The surface this nanobody covers lies toward the C-terminal end of a Trm112 family protein from Chitinophagaceae, where a helical stretch leads into a short strand and the loops around it. What follows describes computed structures, and every effect on binding is a prediction rather than a measurement.

The target sequence is: MKASLINKLCCPFDKHDLAVQVFVKDQHEHIIEGMLTCTHCKRYYPIAYGVPIMSPDEYREPQLETPLLQRWSQHLPAQHFEGFRLLQDAKE

The starting nanobody is: QVQLQESGGGLVQAGGSLRLSCAASGNISSIFQMGWYRQAPGKEREFVAGILGGGTGYADSVKGRFTISRDNAKNTVYLQMNSLKPEDTAVYYCAAYDFTRMKRYWGQGTQVTVSS

Predicted structure:
Amino acid sequence: MKASLINKLCCPFDKHDLAVQVFVKDQHEHIIEGMLTCTHCKRYYPIAYGVPIMSPDEYREPQLETPLLQRWSQHLPAQHFEGFRLLQDAKE
Amino acid sequence: QVQLQESGGGLVQAGGSLRLSCAASGNISSIFQMGWYRQAPGKEREFVAGILGGGTGYADSVKGRFTISRDNAKNTVYLQMNSLKPEDTAVYYCAAYDFTRMKRYWGQGTQVTVSS
């Protein structure tokens, strides 16, 4: 996935902009692994094998995504997770 | 199911220290994030500290005073609380997040009271 493609993507839930955190690039600077996060609803969308998982919540399978989150755990802040959202300030 | 048991709360003078412990048991194979929340009377429960793999995070009000750590062999998380202030007085809750079930589990809480 080329980094320039991120400017053409928006959150599939609310259409707001996505922030990216890159974990792995190839020799051509293409993103292989990373995390897209909606700047408004805070939904996260993993990038694996150069492909962003941009599906609605009901079509996502947490069991398939959990190994990715575990592998990336040292890159992720110890934030409050709620569903497919990564909330920075947990108030619960 | 997941059970969380807190311990280590009590009464301490301002400037003192306490160490909280939380042991997780049950079906914990998919629990990778654990943390501490607190609730003072009449207030909402608030995040204090969390640990995910090797990464840690803290609320601004406790940074530099509290340290979260984890013993994976014992499935236990600790909160070392130093330089305690009266405003730290609260019930402290252990929490664990299950990524596959997308569910947070809570302990019963332990009272921390900091006297001036």
């Amino acid at each position: 996935m080329k980094a320039s493609l991120i400017n053409k993507l928006c959150c599939p839930f609310d259409k707001h902009d996505l922030a990216v955190q890159v974990f792995v690039k190839d020799q051509h600077e293409h993103i292989i692994e990373g995390m897209l996060t909606c700047t408004h609803c805070k939904r996260y969308y993993p990038i694996a094998y150069g492909v962003p998982i941009m599906s609605p919540d009901e079509y996502r399978e947490p069991q398939l995504e959990t190994p990715l989150l575990q592998r990336w755990s040292q890159h992720l802040p110890a934030q409050h997770f709620e569903g497919f959202r990564l909330l920075q300030d947990a108030k619960e | 199911q997941v059970q969380l048991q807190e311990s280590g709360g009590g009464l301490v003078q301002a400037g003192g220290s306490l160490r909280l412990s939380c042991a997780a048991s049950g079906n914990i194979s998919s629990i990778f994030q654990m943390g501490w929340y607190r609730q003072a009377p009449g207030k909402e429960r608030e995040f204090v500290a969390g640990i995910l793999g090797g990464g840690t995070g803290y609320a601004d009000s406790v940074k530099g005073r509290f340290t979260i750590s984890r013993d994976n062999a014992k499935n236990t998380v600790y909160l070392q609380m130093n330089s305690l202030k009266p405003e730290d007085t609260a019930v402290y809750y252990c929490a664990a997040y299950d990524f596959t079930r997308m569910k947070r589990y809570w302990g019963q809480g332990t009272q921390v009271t900091v006297s001036s």

Residues are numbered sequentially along each chain, without an antibody numbering scheme. At the outset, the binder's L52, Y97 and F99 gather around the target's F81, while its Y37 and R104 meet the neighboring H80. Binder residues F32, F99 and T100 lie along the helical stretch. Each variant is compared with its parent, the best design up to that point, and mutations are always in the binder.

I51V shortens a CDR2 residue that only grazes the target's A78. The variant is a poorer predicted binder, with no reliable placement on the target, and is set aside. So faint a contact does not explain the result, though I51 may help support its loop.

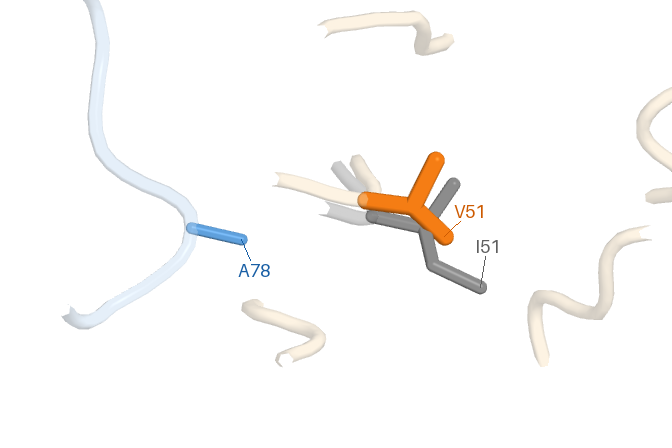
I51V near target A78, overlaid on the parent's pose, with the old side chain in gray, the new one in orange and target residues in blue. In every panel, a dashed line is a polar contact in that particular model; only those that persist from model to model count as bonds in the text.

R104F replaces a CDR3 arginine that rests against target H80 and hydrogen-bonds to the backbone of F81. The result is a predicted loss, and the parent stays. No dependable pose emerges, but a phenyl ring cannot donate that hydrogen bond, which may be the cost.

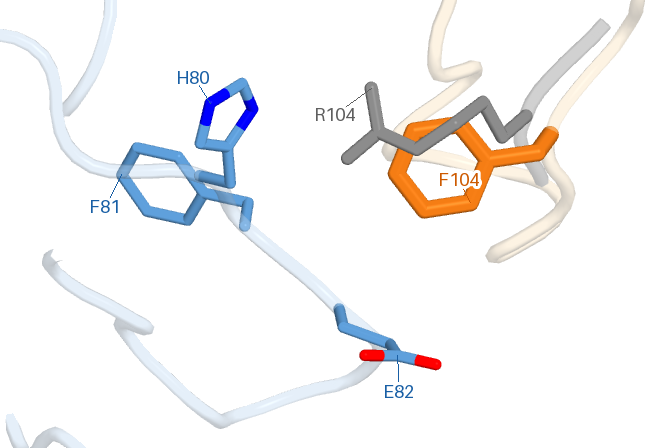
R104F with target H80, F81 and E82.

Y97G removes a CDR3 side chain that lies against target F81 and hydrogen-bonds to the backbone of G83. This variant is a far poorer predicted binder and cannot be positioned with confidence. Glycine probably leaves a hollow beside F81 and may also loosen the loop.

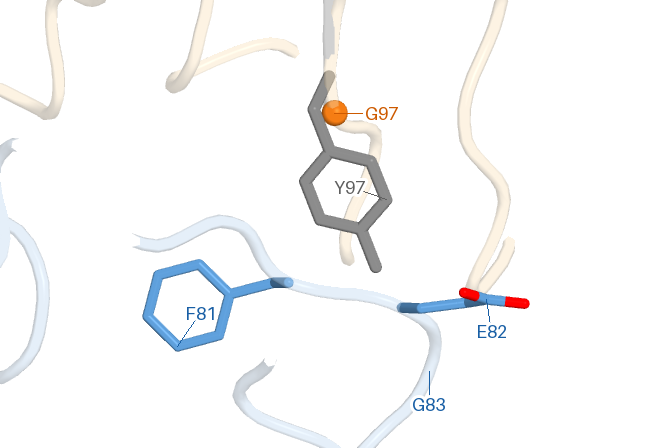
Y97G beside target F81, E82 and G83.

M102Y+R104Y changes the methionine touching target P62, G83 and F84, along with the arginine bonded to F81's backbone. A large predicted loss follows, with no trustworthy pose. Rigid rings may fit badly where flexible chains sat, but the two effects cannot be separated.

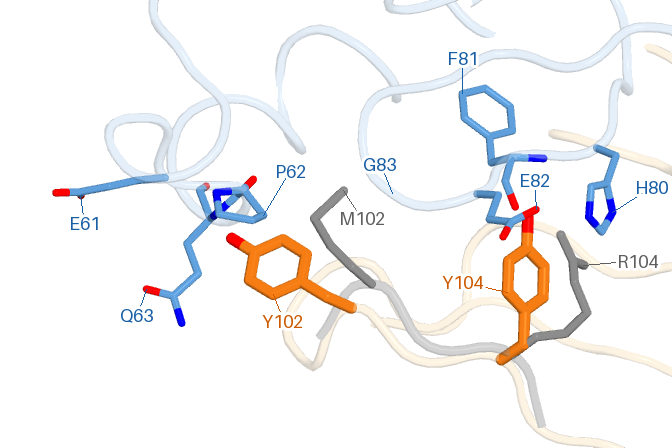
M102Y+R104Y overlaid on the parent's pose, near target P62, H80, F81 and G83.

L52F+R104Q alters a CDR2 leucine in contact with target L76 and F81, and again the arginine beside H80. The pair makes a poorer predicted binder whose placement is uncertain. Glutamine may be too short to keep arginine's backbone bond, although this variant cannot assign the loss to either mutation.

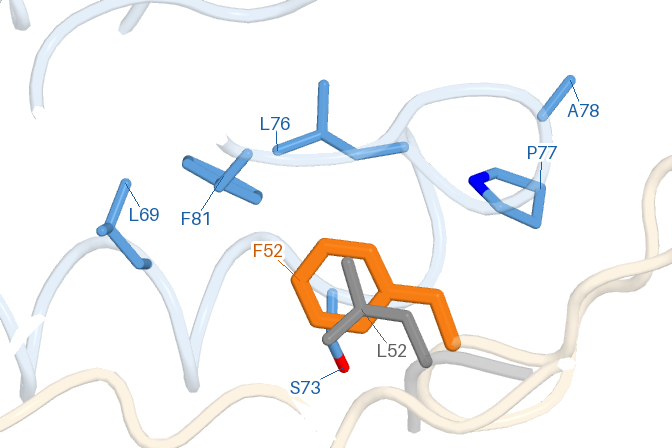
L52F among target L69, S73, L76 and F81.

L52I exchanges that same leucine, next to target L76 and F81, for its isomer. The predicted loss is large, and no convincing pose is found. Since size and hydrophobicity hardly change, shape is the likely cause: isoleucine branches right beside the backbone, where room may be limited.

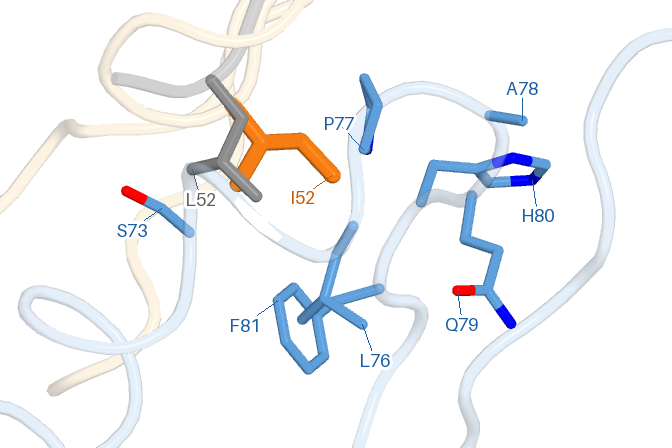
L52I with target S73, L76, A78 and F81.

F32N+T100S changes two residues facing the helical stretch: F32 in CDR1 contacts target T66 and Q70, and T100 in CDR3 contacts Q63. This is a far poorer predicted binder, without a settled pose. Losing the ring's broad surface could matter, but either mutation might contribute.

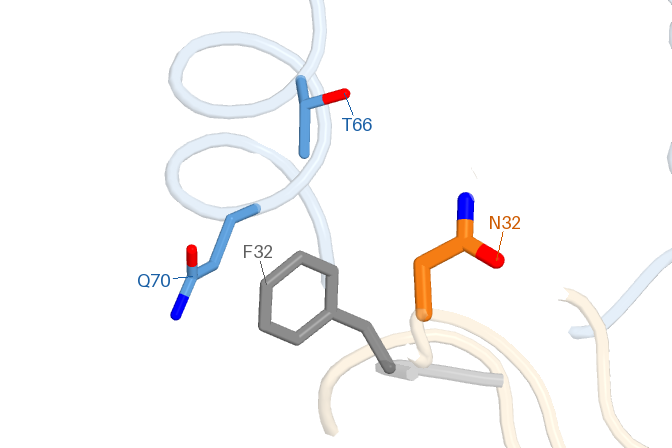
F32N overlaid on the parent's pose, by target T66 and Q70.

F32T, on its own, replaces the ring lying over target T66 and Q70. It brings a predicted loss and an unresolved pose, so the starting design remains the parent. In this arrangement, a small polar residue apparently cannot stand in for the ring.

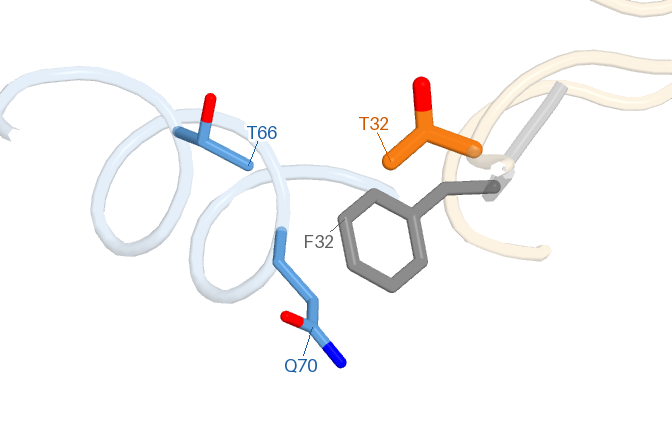
F32T overlaid on the parent's pose, next to target T66 and Q70.

M102V shortens the CDR3 side chain that reaches target P62, G83 and F84. The variant is a poorer predicted binder and lacks a reliable pose. Valine is still hydrophobic, but it branches early and probably falls short of that patch.

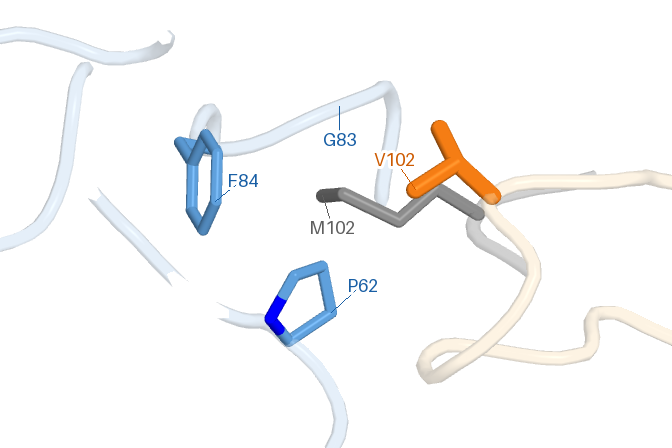
M102V overlaid on the parent's pose, facing target P62, G83 and F84.

T100S, now alone, takes a methyl group from the residue against target Q63. This is a predicted gain, and the variant becomes the parent. S100 only brushes P62, Q63 and T66, while the binder's F32 picks up target L69. Perhaps the smaller side chain lets the binder settle against the helix. The result also points to F32N as the likely trouble in the earlier pair.

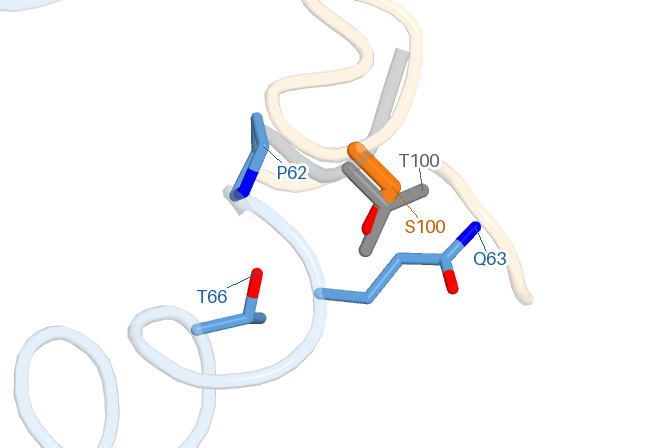
T100S with target P62, Q63 and T66.

I31S changes a CDR1 residue that has no consistent contact with the target. Predicted binding is essentially unchanged, so the parent is retained. S31 meets target Q70, and the backbone of binder L52 hydrogen-bonds to S73. However, F32 loses L69 and Q70, and L52 loses F81, so the exchanges seem to cancel.

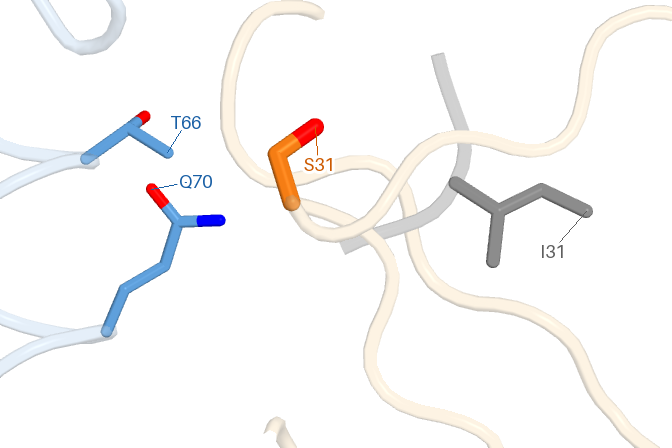
I31S near target T66 and Q70, with the parent overlaid on the new pose.

L52F+M102N replaces the leucine, which in this parent touches target S73, A78 and F81, and the methionine over P62, G83 and F84. The outcome is a large predicted loss with no credible pose. Short, polar asparagine seems ill suited to methionine's largely nonpolar patch, though its effect is not isolated.

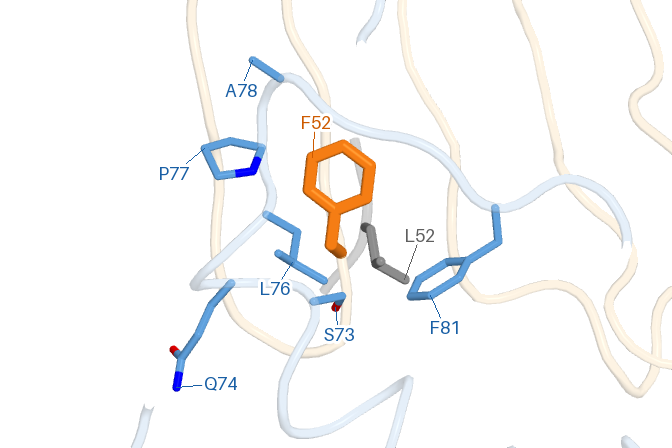
L52F with target S73, L76, A78 and F81.

I31S+L52F combines mutations at the isoleucine without a steady partner and the leucine against target S73, A78 and F81. The variant is a better predicted binder and takes over as parent. The pose shifts: S31 meets Q70, and F52 spreads across L69, Q70, S73, L76 and P77. The binder's framework F47 reaches A78, while F32 gives up L69 and Q70.

Because I31S alone made little difference, the ring at 52 probably supplies the gain, at least alongside S31, by covering more of the helix. The earlier L52F losses may therefore reflect their accompanying mutations, although L52F is never tested alone.

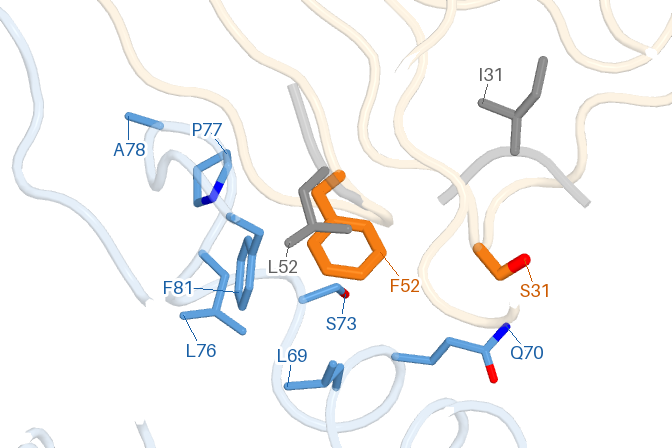
I31S+L52F among target L69, Q70, S73, L76 and P77.

M102L substitutes leucine for the methionine touching target P62, G83 and F84. The change is neutral for predicted binding and is not carried forward. L102 keeps the same partners, though binder F52 loses P77. Set beside the valine result, this suggests that nonpolar reach matters here and that sulfur is unnecessary.

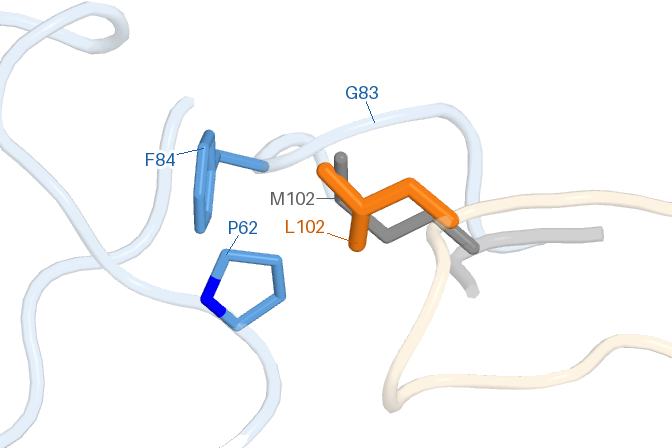
M102L against target P62, G83 and F84.

Q33L replaces a CDR1 glutamine that hydrogen-bonds to the backbone of target L76 and Q79 and leans against F81. The variant is a far poorer predicted binder, with no firm placement. Leucine has similar bulk but no amide, so it probably leaves those backbone groups covered without a hydrogen-bonding partner.

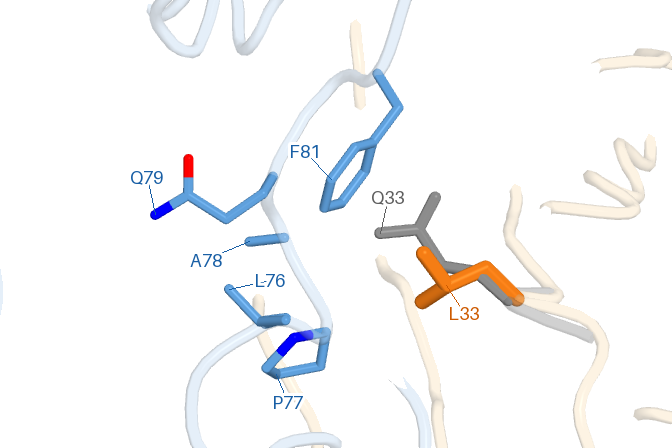
Q33L overlaid on the parent's pose, near target L76, Q79 and F81.

Y97L+M102L changes the tyrosine against target F81 and the methionine over P62, G83 and F84. Together they give a large predicted loss and no dependable pose. M102L alone was tolerated in this parent, which implicates Y97L. As the glycine variant also suggested, this position seems to need tyrosine's broad ring or its hydroxyl.

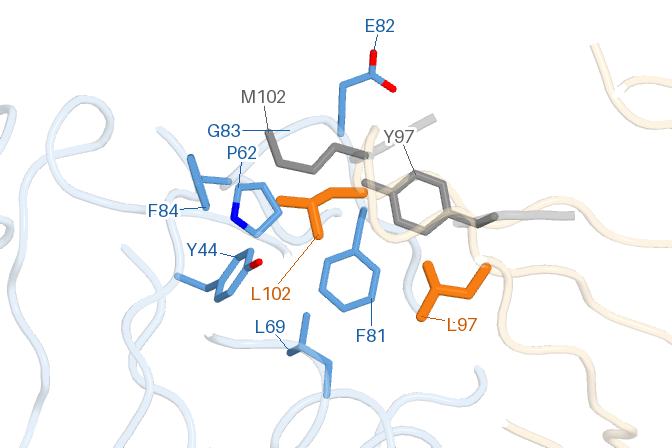
Y97L+M102L with target P62, F81, G83 and F84.

F99L trims the CDR3 ring that contacts target T66, L69 and F81. A predicted gain makes this variant the new parent. L99 keeps L69 and F81 but releases T66. Elsewhere in the binder, F47 trades A78 for Q79 and H80, F52 loses P77, and the backbone of G54 hydrogen-bonds to S73. The smaller residue may preserve the useful hydrophobic contact while letting CDR2 and the framework sit more favorably.

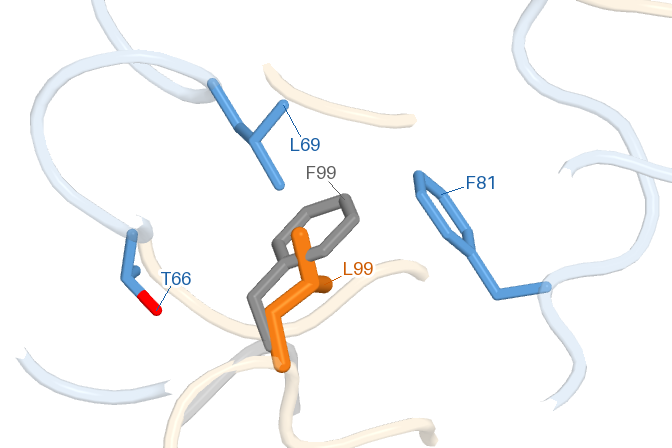
F99L beside target T66, L69 and F81.

Q33Y+G53H changes the glutamine that bonds to target Q79's backbone and touches F81, plus a CDR2 glycine that skims S73. This is a far poorer predicted binder, its pose undetermined, and it is dropped. Losing the amide would fit the Q33L result, but either new ring could also crowd the interface.

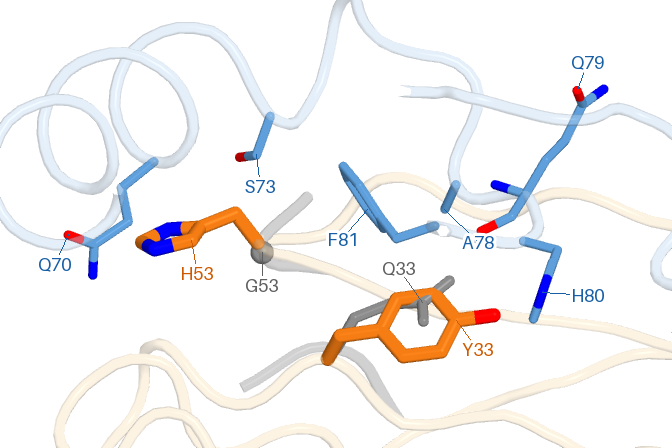
Q33Y+G53H overlaid on the parent's pose, near target S73, Q79 and F81.

G55W puts tryptophan in place of a CDR2 glycine that lightly touches target S73 and Q74. The predicted loss is large, and the parent stands. W55 does lie against both residues, but the backbone hydrogen bond from binder G54 to S73 disappears. The bulky ring probably displaces the loop, showing that added contact can cost more than it provides.

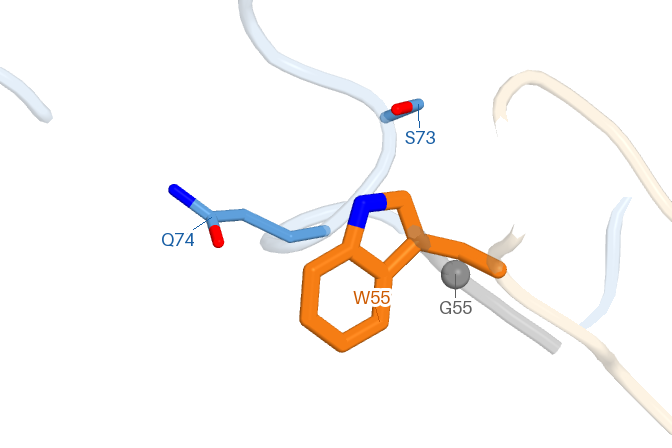
G55W against target S73 and Q74.

The best design overall carries I31S+L52F+F99L+T100S. It is a far better predicted binder than the start, although its modelled interface is only moderately confident.

Its sequence is: QVQLQESGGGLVQAGGSLRLSCAASGNISSSFQMGWYRQAPGKEREFVAGIFGGGTGYADSVKGRFTISRDNAKNTVYLQMNSLKPEDTAVYYCAAYDLSRMKRYWGQGTQVTVSS

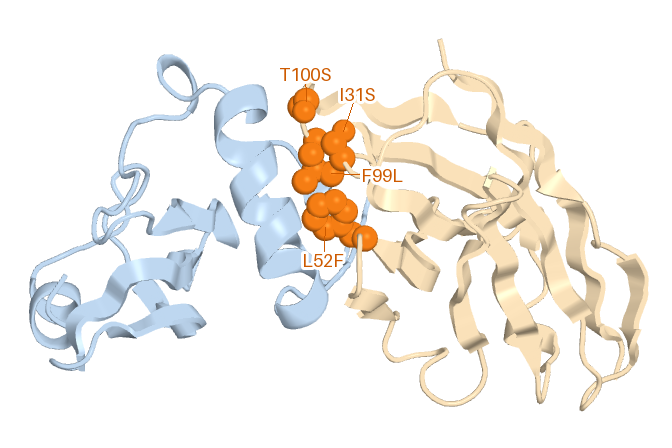
The final complex, with the target in pale blue, the binder in pale orange and the side chains that differ from the start as orange spheres.

The predictions favor a binder built around the target's F81, with tyrosine at 97, leucine at 99 and glutamine at 33 meeting its ring. The nearby target backbone calls for polar partners: binder Q33 bonds to Q79, and R104 to F81. The target's P62, G83 and F84 suit a nonpolar side chain with some reach at 102, either methionine or leucine. Framework residues also contribute, with Y37 and F47 at target H80 and W106 at E92, though none was varied.

Along the helical stretch, the predictions favor phenylalanine at 52, paired with serine at 31, to cover target L69, Q70 and S73. Small residues complete this side: in the final model, binder S100 hydrogen-bonds to T66, S30 to Q70, and the backbone of G54 to S73. The changes to avoid are early-branching side chains at 52 or 102, loss of the ring at 97, replacement of Q33 or R104, and bulk at 55. Shrinking I51 or F32 is also disfavored, though both were tested only before the pose shifted.